The target was a STAS domain-containing protein from an unclassified Streptomyces, and the sequence used may be a single domain of it. Its site lay toward the C-terminal end, on a mostly helical surface with adjoining loops. The binder was an antibody Fv.

Target sequence: MTLPPLNIYRHDRGTRALITLAGDIGPATAPLVRDALERCLHDGIVTIDVDLTALGHCDGTGTDVFVDASQHATAAHASLRLHHPSPQTARLLAHTGSAPLLLGPPSAPVPPSLLHDLHTAAPPPSPQ

Starting Fv: VH: QITLKESGPTLVKPTQTLTLTCTVSGFSLTDYSVHWIRQPPGKALEWLGVIYDNGKTNYNAAFMSRLTITKDNSKNQVVLTMNNMDPVDTATYYCARTENDGPEFDYWGQGTLVTVSS VL: DIQMTQSPSSLSASVGDRVTITCKASQDISFLLAWYQQKPGKAPKLLIYDASTRQTGVPDRFSGSGYGTDFTFTISSLQPEDIATYFCQQSFELSLTFGQGTKLEIK

Folding the sequences together gives this model.
């Protein structure tokens, strides 16, 4: 079986990183997401924002990656937050008890980096 | 046909340990999560905890010191163990499932009334 | 814990009436709310999930709406078989919590 398509884009601004995920997260691609998030912390990023606008399917291996990355970020005095989850991804995070940790309150202000990235970033390609 | 059925004692004395078994049919415990919920007579439903398809658990903080949920995927059984029962624990106990991708309870067992009294 | 408060706690209506029940969350829970019907001596039955999506097999007269903290459940034309207690449930955070219920009776 070929690897499911997943594209990971990183855009840094100082000590902040925007990670854009396009495609699906499952057992084959979850390690790629884990590596990308851990590398942010290794590089000294203290604010990680993950844009899920173009994310399709996400399973429990994906939520585990995000929970682990959030815990590692906290241990490194950094933060991780997910943005724009699809309804299906939001339901999965709720199912696993991860929604408060990863999304925060739904009415929380949109981070300035995320608002800026909506105006300046190209849409990620659709995975095939 | 998807079913869940709770079984176990209907009468328990204070301080005893309650063990209830939820036997499932029509779906695999490796694909779905099972929760335990109780309803004291005339009161709101109260969530106790969950065991996920992968075997991880989460418990209501009010009960976690005396609550254990386990399962045997090959026997289609989920087991609730609750220590140190008290008359306030008198309730109808339900098991219910959620789909892997959602947090709502789409199928419930019929429930079993457990009375805790001297 | 997120508190779910239902209104009214009971209500009586005639067959054919429009019935409205509200549920208020103590904090923003987005769309992550479900509605259940519970008949006496029976387990709850899922009617609505994600605030407004009808579960398969649920009649069109049942509907839900809302986002954030304020949610509404509606029966458009009450039928005799709709005698039950109705509960909301938030699923935004563990521990999952339920409204105290609304007992619906037919006049």
């Amino acid at each position: 079986m070929t690897l499911p398509p997943l594209n990971i884009y990183r855009h840094d601004r100082g000590t902040r990183a925007l990670i854009t995920l396009a495609g699906d997260i499952g057992p084959a691609t979850a390690p790629l997401v884990r590596d990308a998030l851990e590398r942010c912390l290794h590089d000294g990023i203290v604010t990680i924002d993950v844009d899920l606008t173009a994310l399709g399917h996400c399973d429990g291996t994906g939520t585990d990656v995000f929970v682990d990355a959030s815990q590692h970020a906290t241990a490194a005095h950094a933060s991780l937050r997910l943005h724009h989850p699809s309804p299906q991804t939001a339901r999965l995070l709720a199912h696993t008890g991860s929604a408060p940790l990863l999304l925060g309150p739904p009415s929380a202000p949109v981070p300035p980096s995320l608002l800026h990235d909506l105006h300046t970033a190209a849409p990620p390609p659709s995975p095939q | 046909q998807i079913t869940l059925k709770e079984s176990g004692p209907t009468l328990v004395k204070p301080t005893q340990t309650l063990t209830l078994t939820c036997t499932v049919s029509g779906f695999s415990l490796t694909d779905y999560s099972v929760h335990w919920i109780r309803q004291p007579p005339g009161k709101a439903l109260e969530w106790l905890g969950v065991i996920y398809d992968n075997g991880k658990t989460n418990y209501n903080a009010a009960f976690m010191s005396r609550l254990t949920i386990t399962k045997d995927n090959s026997k289609n059984q989920v087991v609730l163990t609750m220590n140190n029962m008290d008359p306030v624990d008198t309730a109808t106990y339900y098991c219910a499932r959620t789909e892997n991708d959602g947090p709502e309870f789409d199928y419930w067992g019929q429930g079993t009334l457990v009375t805790v009294s001297s | 814990d997120i508190q779910m408060t239902q209104s009214p706690s009971s209500l009586s209506a005639s067959v054919g009436d429009r019935v409205t029940i509200t549920c208020k969350a103590s904090q923003d829970i987005s769309f992550l709310l479900a509605w259940y019907q519970q008949k006496p001596g029976k387990a709850p039955k899922l009617l609505i999930y994600d605030a407004s999506t009808r579960q398969t097999g649920v009649p069109d007269r049942f509907s839900g709406s809302g986002y954030g903290t304020d949610f509404t459940f509606t029966i458009s034309s009450l039928q005799p078989e709709d005698i039950a207690t109705y509960f909301c449930q938030q699923s935004f955070e563990l521990s999952l919590t339920f409204g105290q219920g609304t007992k619906l009776e037919i006049k």

All structures and binding effects described here were computed, and none was measured. Numbering is sequential along each chain; binder residues carry VH or VL, and unprefixed residues belong to the target.

In the starting model, VH loops gathered around H95, which formed hydrogen bonds with the side chains of VH S33 and VH T98. R91 made salt bridges with VL D50 and VH E104, while VL loops lay against P87, A90, A94, G97, A99, P100 and P106. This Fv was the first incumbent, the best design so far on which each round was built.

## Round 1: VH T98Q

VH T98Q, in CDR-H3, was predicted to strengthen binding. Threonine had hydrogen-bonded to H95, and the longer glutamine kept that bond while also packing against the histidine. Neighbouring contacts shifted: VH N100 gained a hydrogen bond and packing with H95, the VH G102 backbone switched its bond from H95 to R91, and VH P103 lost its packing against R91 and A94. The benefit may therefore have come from the loop as a whole. The variant became the incumbent.

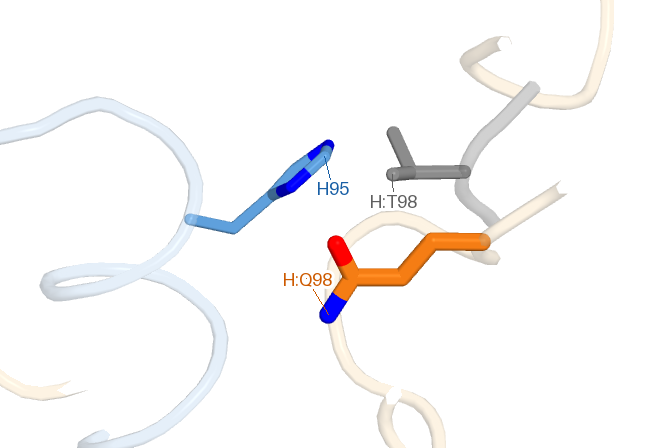
VH T98Q beside H95, with the old side chain in gray, the new one in orange and the target in blue. Each close-up shows one of several predicted models, with close polar atoms joined by dashes; the discussion ignores those that don't recur across predictions.

## Round 2: VL F31I

With VL F31I in CDR-L1, the modelled interaction became much weaker. Phenylalanine had rested on P87 and A90, whereas the isoleucine variant could not be placed reliably on the target. Aromatic rings stack well against proline, and a smaller, branched side chain probably covered this patch poorly.

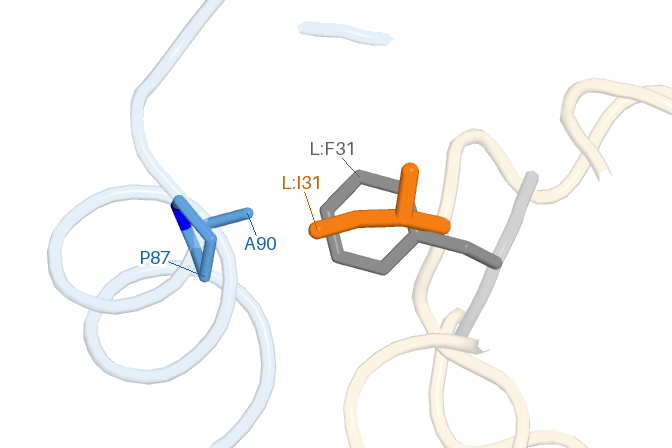
VL F31I with target residues P87 and A90.

## Round 3: VL L32N

VL L32N, at the next CDR-L1 position, was predicted to impair binding severely. Leucine had packed against A90 and R91, and no dependable complex emerged with asparagine. A polar amide is plausibly a poor partner for an alanine methyl group and the hydrocarbon stem of arginine.

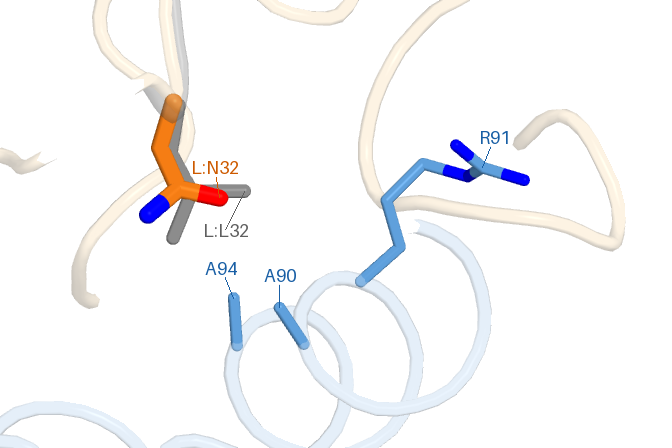
VL L32N laid onto the earlier design's pose, near A90, R91 and A94.

## Round 4: VH Y52F + VH P103V

VH Y52F + VH P103V made the Fv far less likely to bind, by the model. The CDR-H2 tyrosine had lain against H95 and hydrogen-bonded to its backbone, while the CDR-H3 proline only grazed R91. Phenylalanine lacks the bonding hydroxyl, and valine releases proline's restraint on the loop. The variant's placement was uncertain, and either substitution could have been responsible.

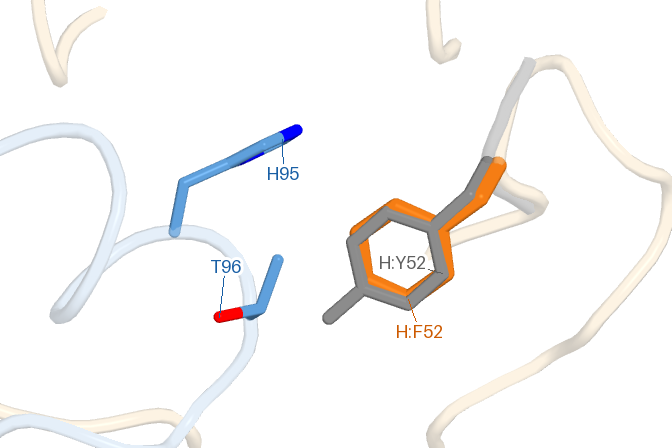
VH Y52F superimposed on the earlier design's pose, with H95 and T96.

## Round 5: VL Y49F + VL E93R

The pair VL Y49F + VL E93R was expected to reduce affinity sharply. The framework tyrosine had made only marginal contact with R91, and the CDR-L3 glutamate had packed against P100. The variant lost a hydroxyl, reversed a charge and yielded no trustworthy structure. These modest contacts did not explain so large a loss.

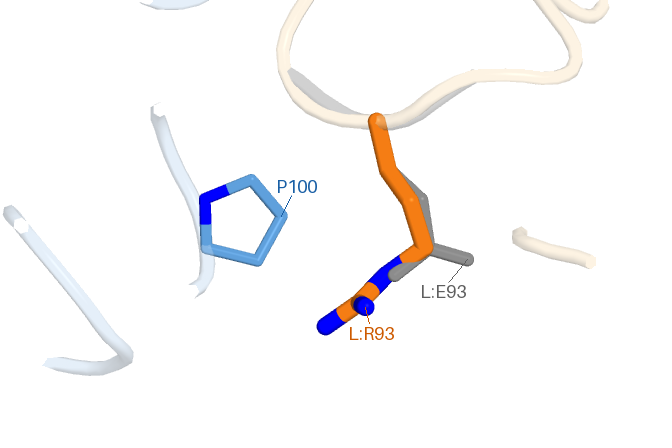
VL E93R next to target residue P100.

## Round 6: VL D50N

VL D50N, in CDR-L2, was predicted to weaken binding greatly. Aspartate had both packed against R91 and formed a salt bridge with it; with asparagine, the model found no convincing arrangement. Because the two side chains are nearly the same size, loss of the negative charge was the likely cause.

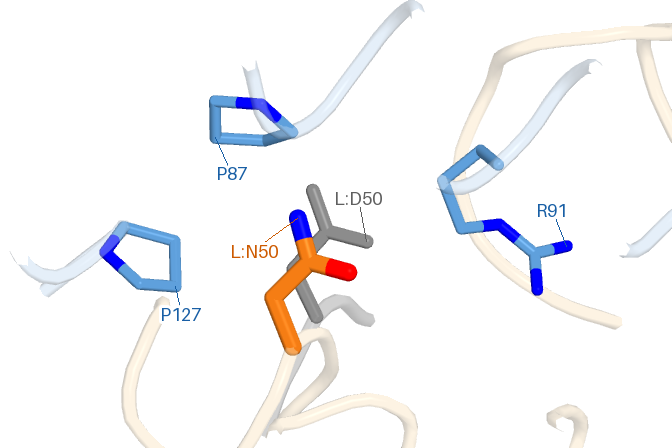
VL D50N shown with P87, R91 and P127.

## Round 7: VH N100F + VH G102H

The modelled interaction grew far weaker with VH N100F + VH G102H in CDR-H3. Asparagine had hydrogen-bonded to H95 and packed against it, and the glycine backbone had bonded to R91. New contacts could not be assigned with confidence. Losing a polar partner for H95, crowding the glycine position, or both may have disrupted the loop.

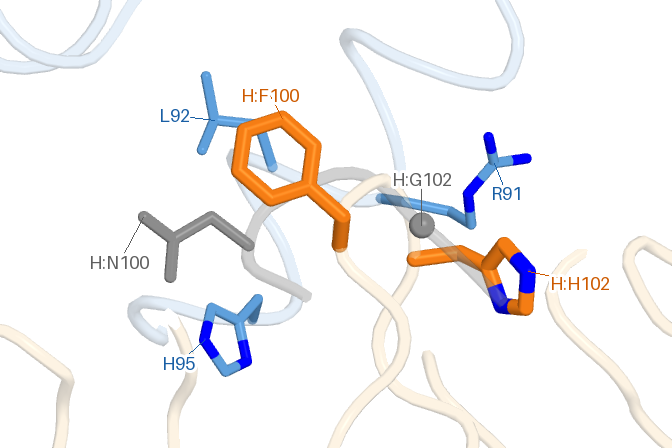
VH N100F + VH G102H laid onto the earlier design's pose, with R91, L92 and H95.

## Round 8: VL F92M

A large drop in affinity was expected from VL F92M in CDR-L3. Phenylalanine had covered A99 and P100, but the methionine variant had no well-defined binding mode. Methionine is also hydrophobic, which suggests that the flat, rigid ring mattered. The round 1 design remained the incumbent.

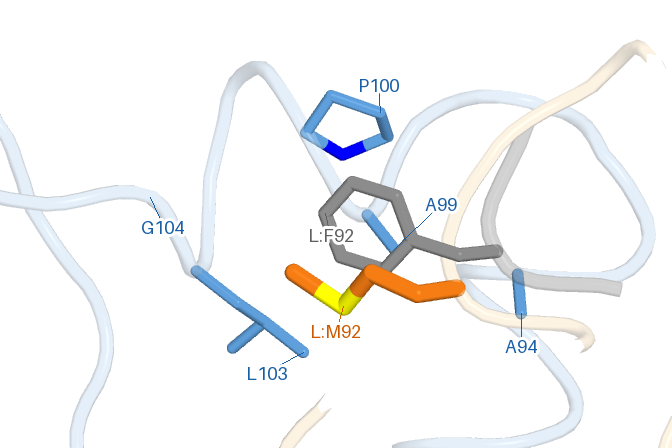
VL F92M among A94, A99, P100, L103 and G104.

## Round 9: VL F92W + VL L96R

VL F92W + VL L96R, both in CDR-L3, was predicted to improve binding. Tryptophan retained the packing against A99 and P100 and extended it to L103 and G104. Leucine had made no consistent target contact, whereas arginine just reached A94 and H95. VL E93 lost its packing against P100. Broader aromatic coverage is a plausible explanation, but neither substitution was tested alone. Both were carried forward in the new incumbent.

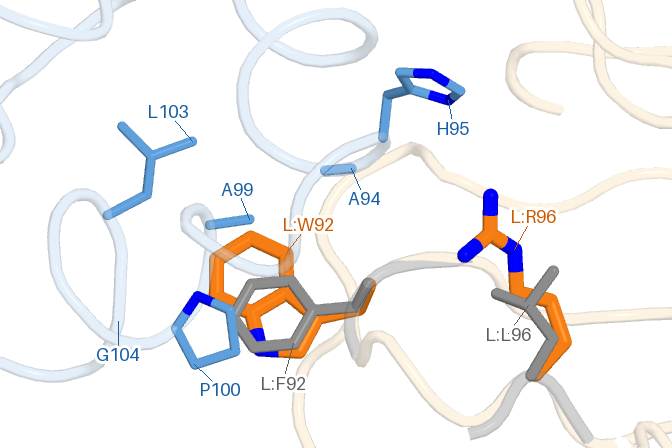
VL F92W + VL L96R with A94, H95, A99, P100, L103 and G104.

## Round 10: VL D50N

On the new incumbent, VL D50N was again predicted to weaken binding, though less drastically than in round 6. This time the contacts could be read: asparagine still packed against R91, but a hydrogen bond replaced the salt bridge. A neutral partner apparently could not match a charged one, and the aspartate stayed.

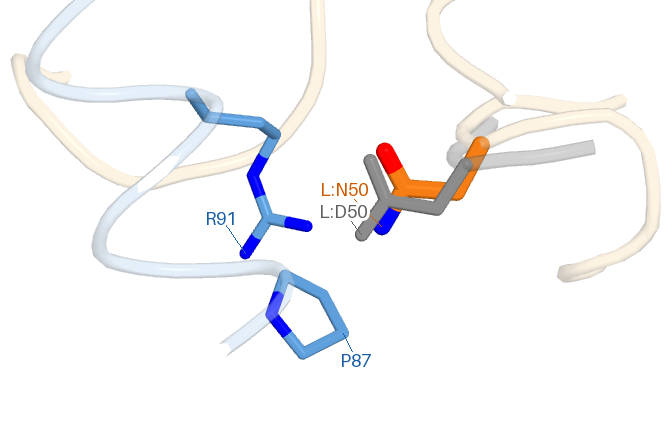
VL D50N beside P87 and R91.

## Round 11: VH Q98T

VH Q98T, a return to the starting residue, was expected to enhance affinity greatly. Glutamine had hydrogen-bonded to H95 and packed against it, while threonine only brushed it. However, VH S33 gained a hydrogen bond to H95, and VL R96 gained one to the A94 backbone. VL L32 lost its packing against R91.

Since glutamine had been favored in round 1, the preference depended on the CDR-L3 substitutions made in between. Perhaps, once VL R96 lay near H95, the smaller threonine left room for its neighbours to settle into hydrogen bonds. This variant became the incumbent.

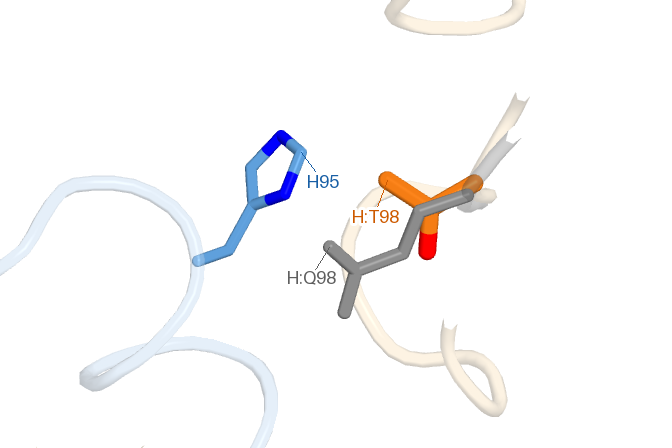
VH Q98T next to target residue H95.

## Round 12: VL Y49W

The framework substitution VL Y49W left the Fv much less likely to bind, by the model. Tryptophan packed against R91, which tyrosine had scarcely reached, and VL L32 regained its packing there. Meanwhile VH D101 lost its backbone hydrogen bond to R91 and its packing against L92. The larger ring may have gained its contact at the expense of more valuable CDR-H3 interactions.

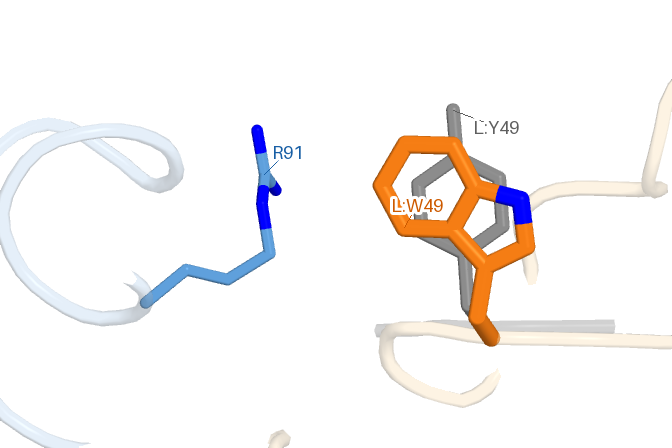
VL Y49W alongside target residue R91.

## Round 13: VH Y52N + VH N58E

In CDR-H2, VH Y52N + VH N58E was predicted to impair binding heavily. Tyrosine had bonded to the H95 backbone and packed against H95 and T96, while VH N58 lay at the fringe of T96. The variant gave no reliable complex. As in round 4, losing the tyrosine was a reasonable suspect, but a second substitution prevented a firm attribution.

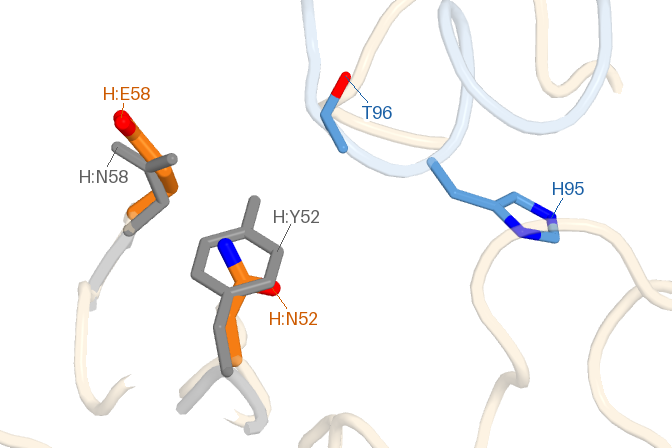
VH Y52N + VH N58E with H95 and T96.

## Round 14: VL D28P + VL W92D

VL D28P + VL W92D made the modelled interaction far weaker. The CDR-L1 aspartate had rested against P106, and tryptophan had spanned A99, P100, L103, G104 and P106. How the variant would sit remained unresolved. A small, charged side chain probably suited that nonpolar patch badly, although proline could also have distorted CDR-L1.

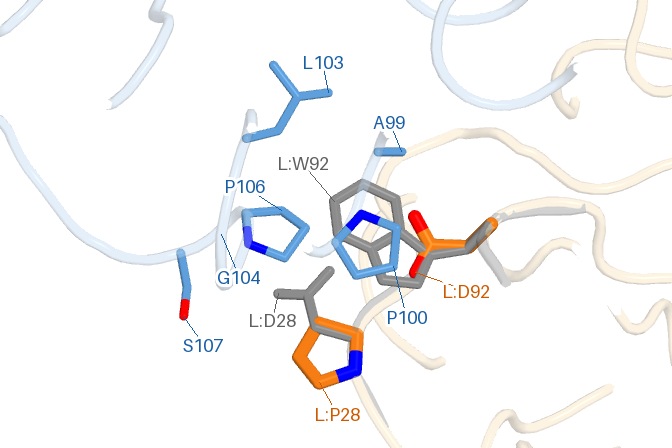
VL D28P + VL W92D laid onto the earlier design's pose, with A99, P100, L103, G104, P106 and S107.

## Round 15: VH N100T + VL F31W

VH N100T + VL F31W was expected to reduce affinity steeply. Asparagine had supplied a hydrogen bond and packing to H95, and phenylalanine had covered P87 and A90. The variant could not be positioned with confidence. Threonine may have missed the histidine, or tryptophan may have been too bulky for its patch. The incumbent was retained.

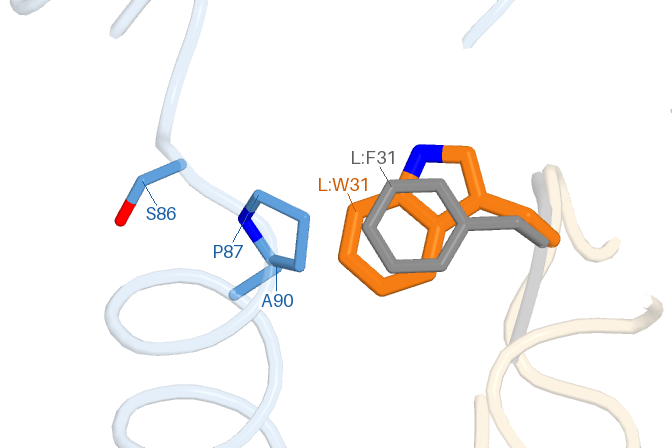
VL F31W superimposed on the earlier design's pose, near S86, P87 and A90.

## The resulting design and the target's preferences

The best design overall came from round 11 and differed from the start only by VL F92W + VL L96R. It was predicted to bind much more strongly than the starting Fv, with moderate confidence in the modelled interface.

Final Fv: VH: QITLKESGPTLVKPTQTLTLTCTVSGFSLTDYSVHWIRQPPGKALEWLGVIYDNGKTNYNAAFMSRLTITKDNSKNQVVLTMNNMDPVDTATYYCARTENDGPEFDYWGQGTLVTVSS VL: DIQMTQSPSSLSASVGDRVTITCKASQDISFLLAWYQQKPGKAPKLLIYDASTRQTGVPDRFSGSGYGTDFTFTISSLQPEDIATYFCQQSWELSRTFGQGTKLEIK

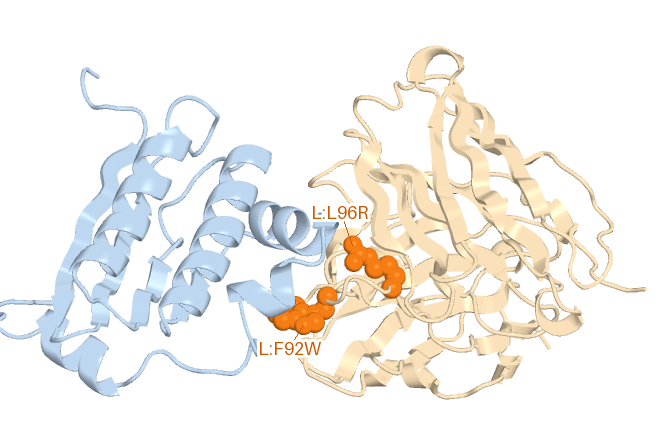
The whole final complex, with the target in pale blue, the binder in pale orange and the side chains that differ from the start as orange spheres.

The predictions favored polar partners around H95 and a negative charge beside R91. H95 formed hydrogen bonds with VH S33 and VH N100 and, through its backbone, with VH Y52, while VL R96 bonded to the adjacent A94 backbone. R91 paired with VL D50 and the backbone of VH D101, a residue that also contacted Q88 and L92. At VH 98, threonine was preferred once VL W92 and VL R96 were present, and glutamine before that, so this position is worth retesting whenever its surroundings change.

On the flanking nonpolar patches, the predictions favored aromatic rings: phenylalanine at VL 31 against P87 and A90, and tryptophan at VL 92, introduced together with VL R96, across the surface from A99 to P106. They argued against replacing those rings with nonaromatic side chains, making VL L32 polar, neutralizing VL D50 or enlarging VL Y49. Replacing VH Y52 or VH N100 also looked costly, although that evidence came only from paired substitutions.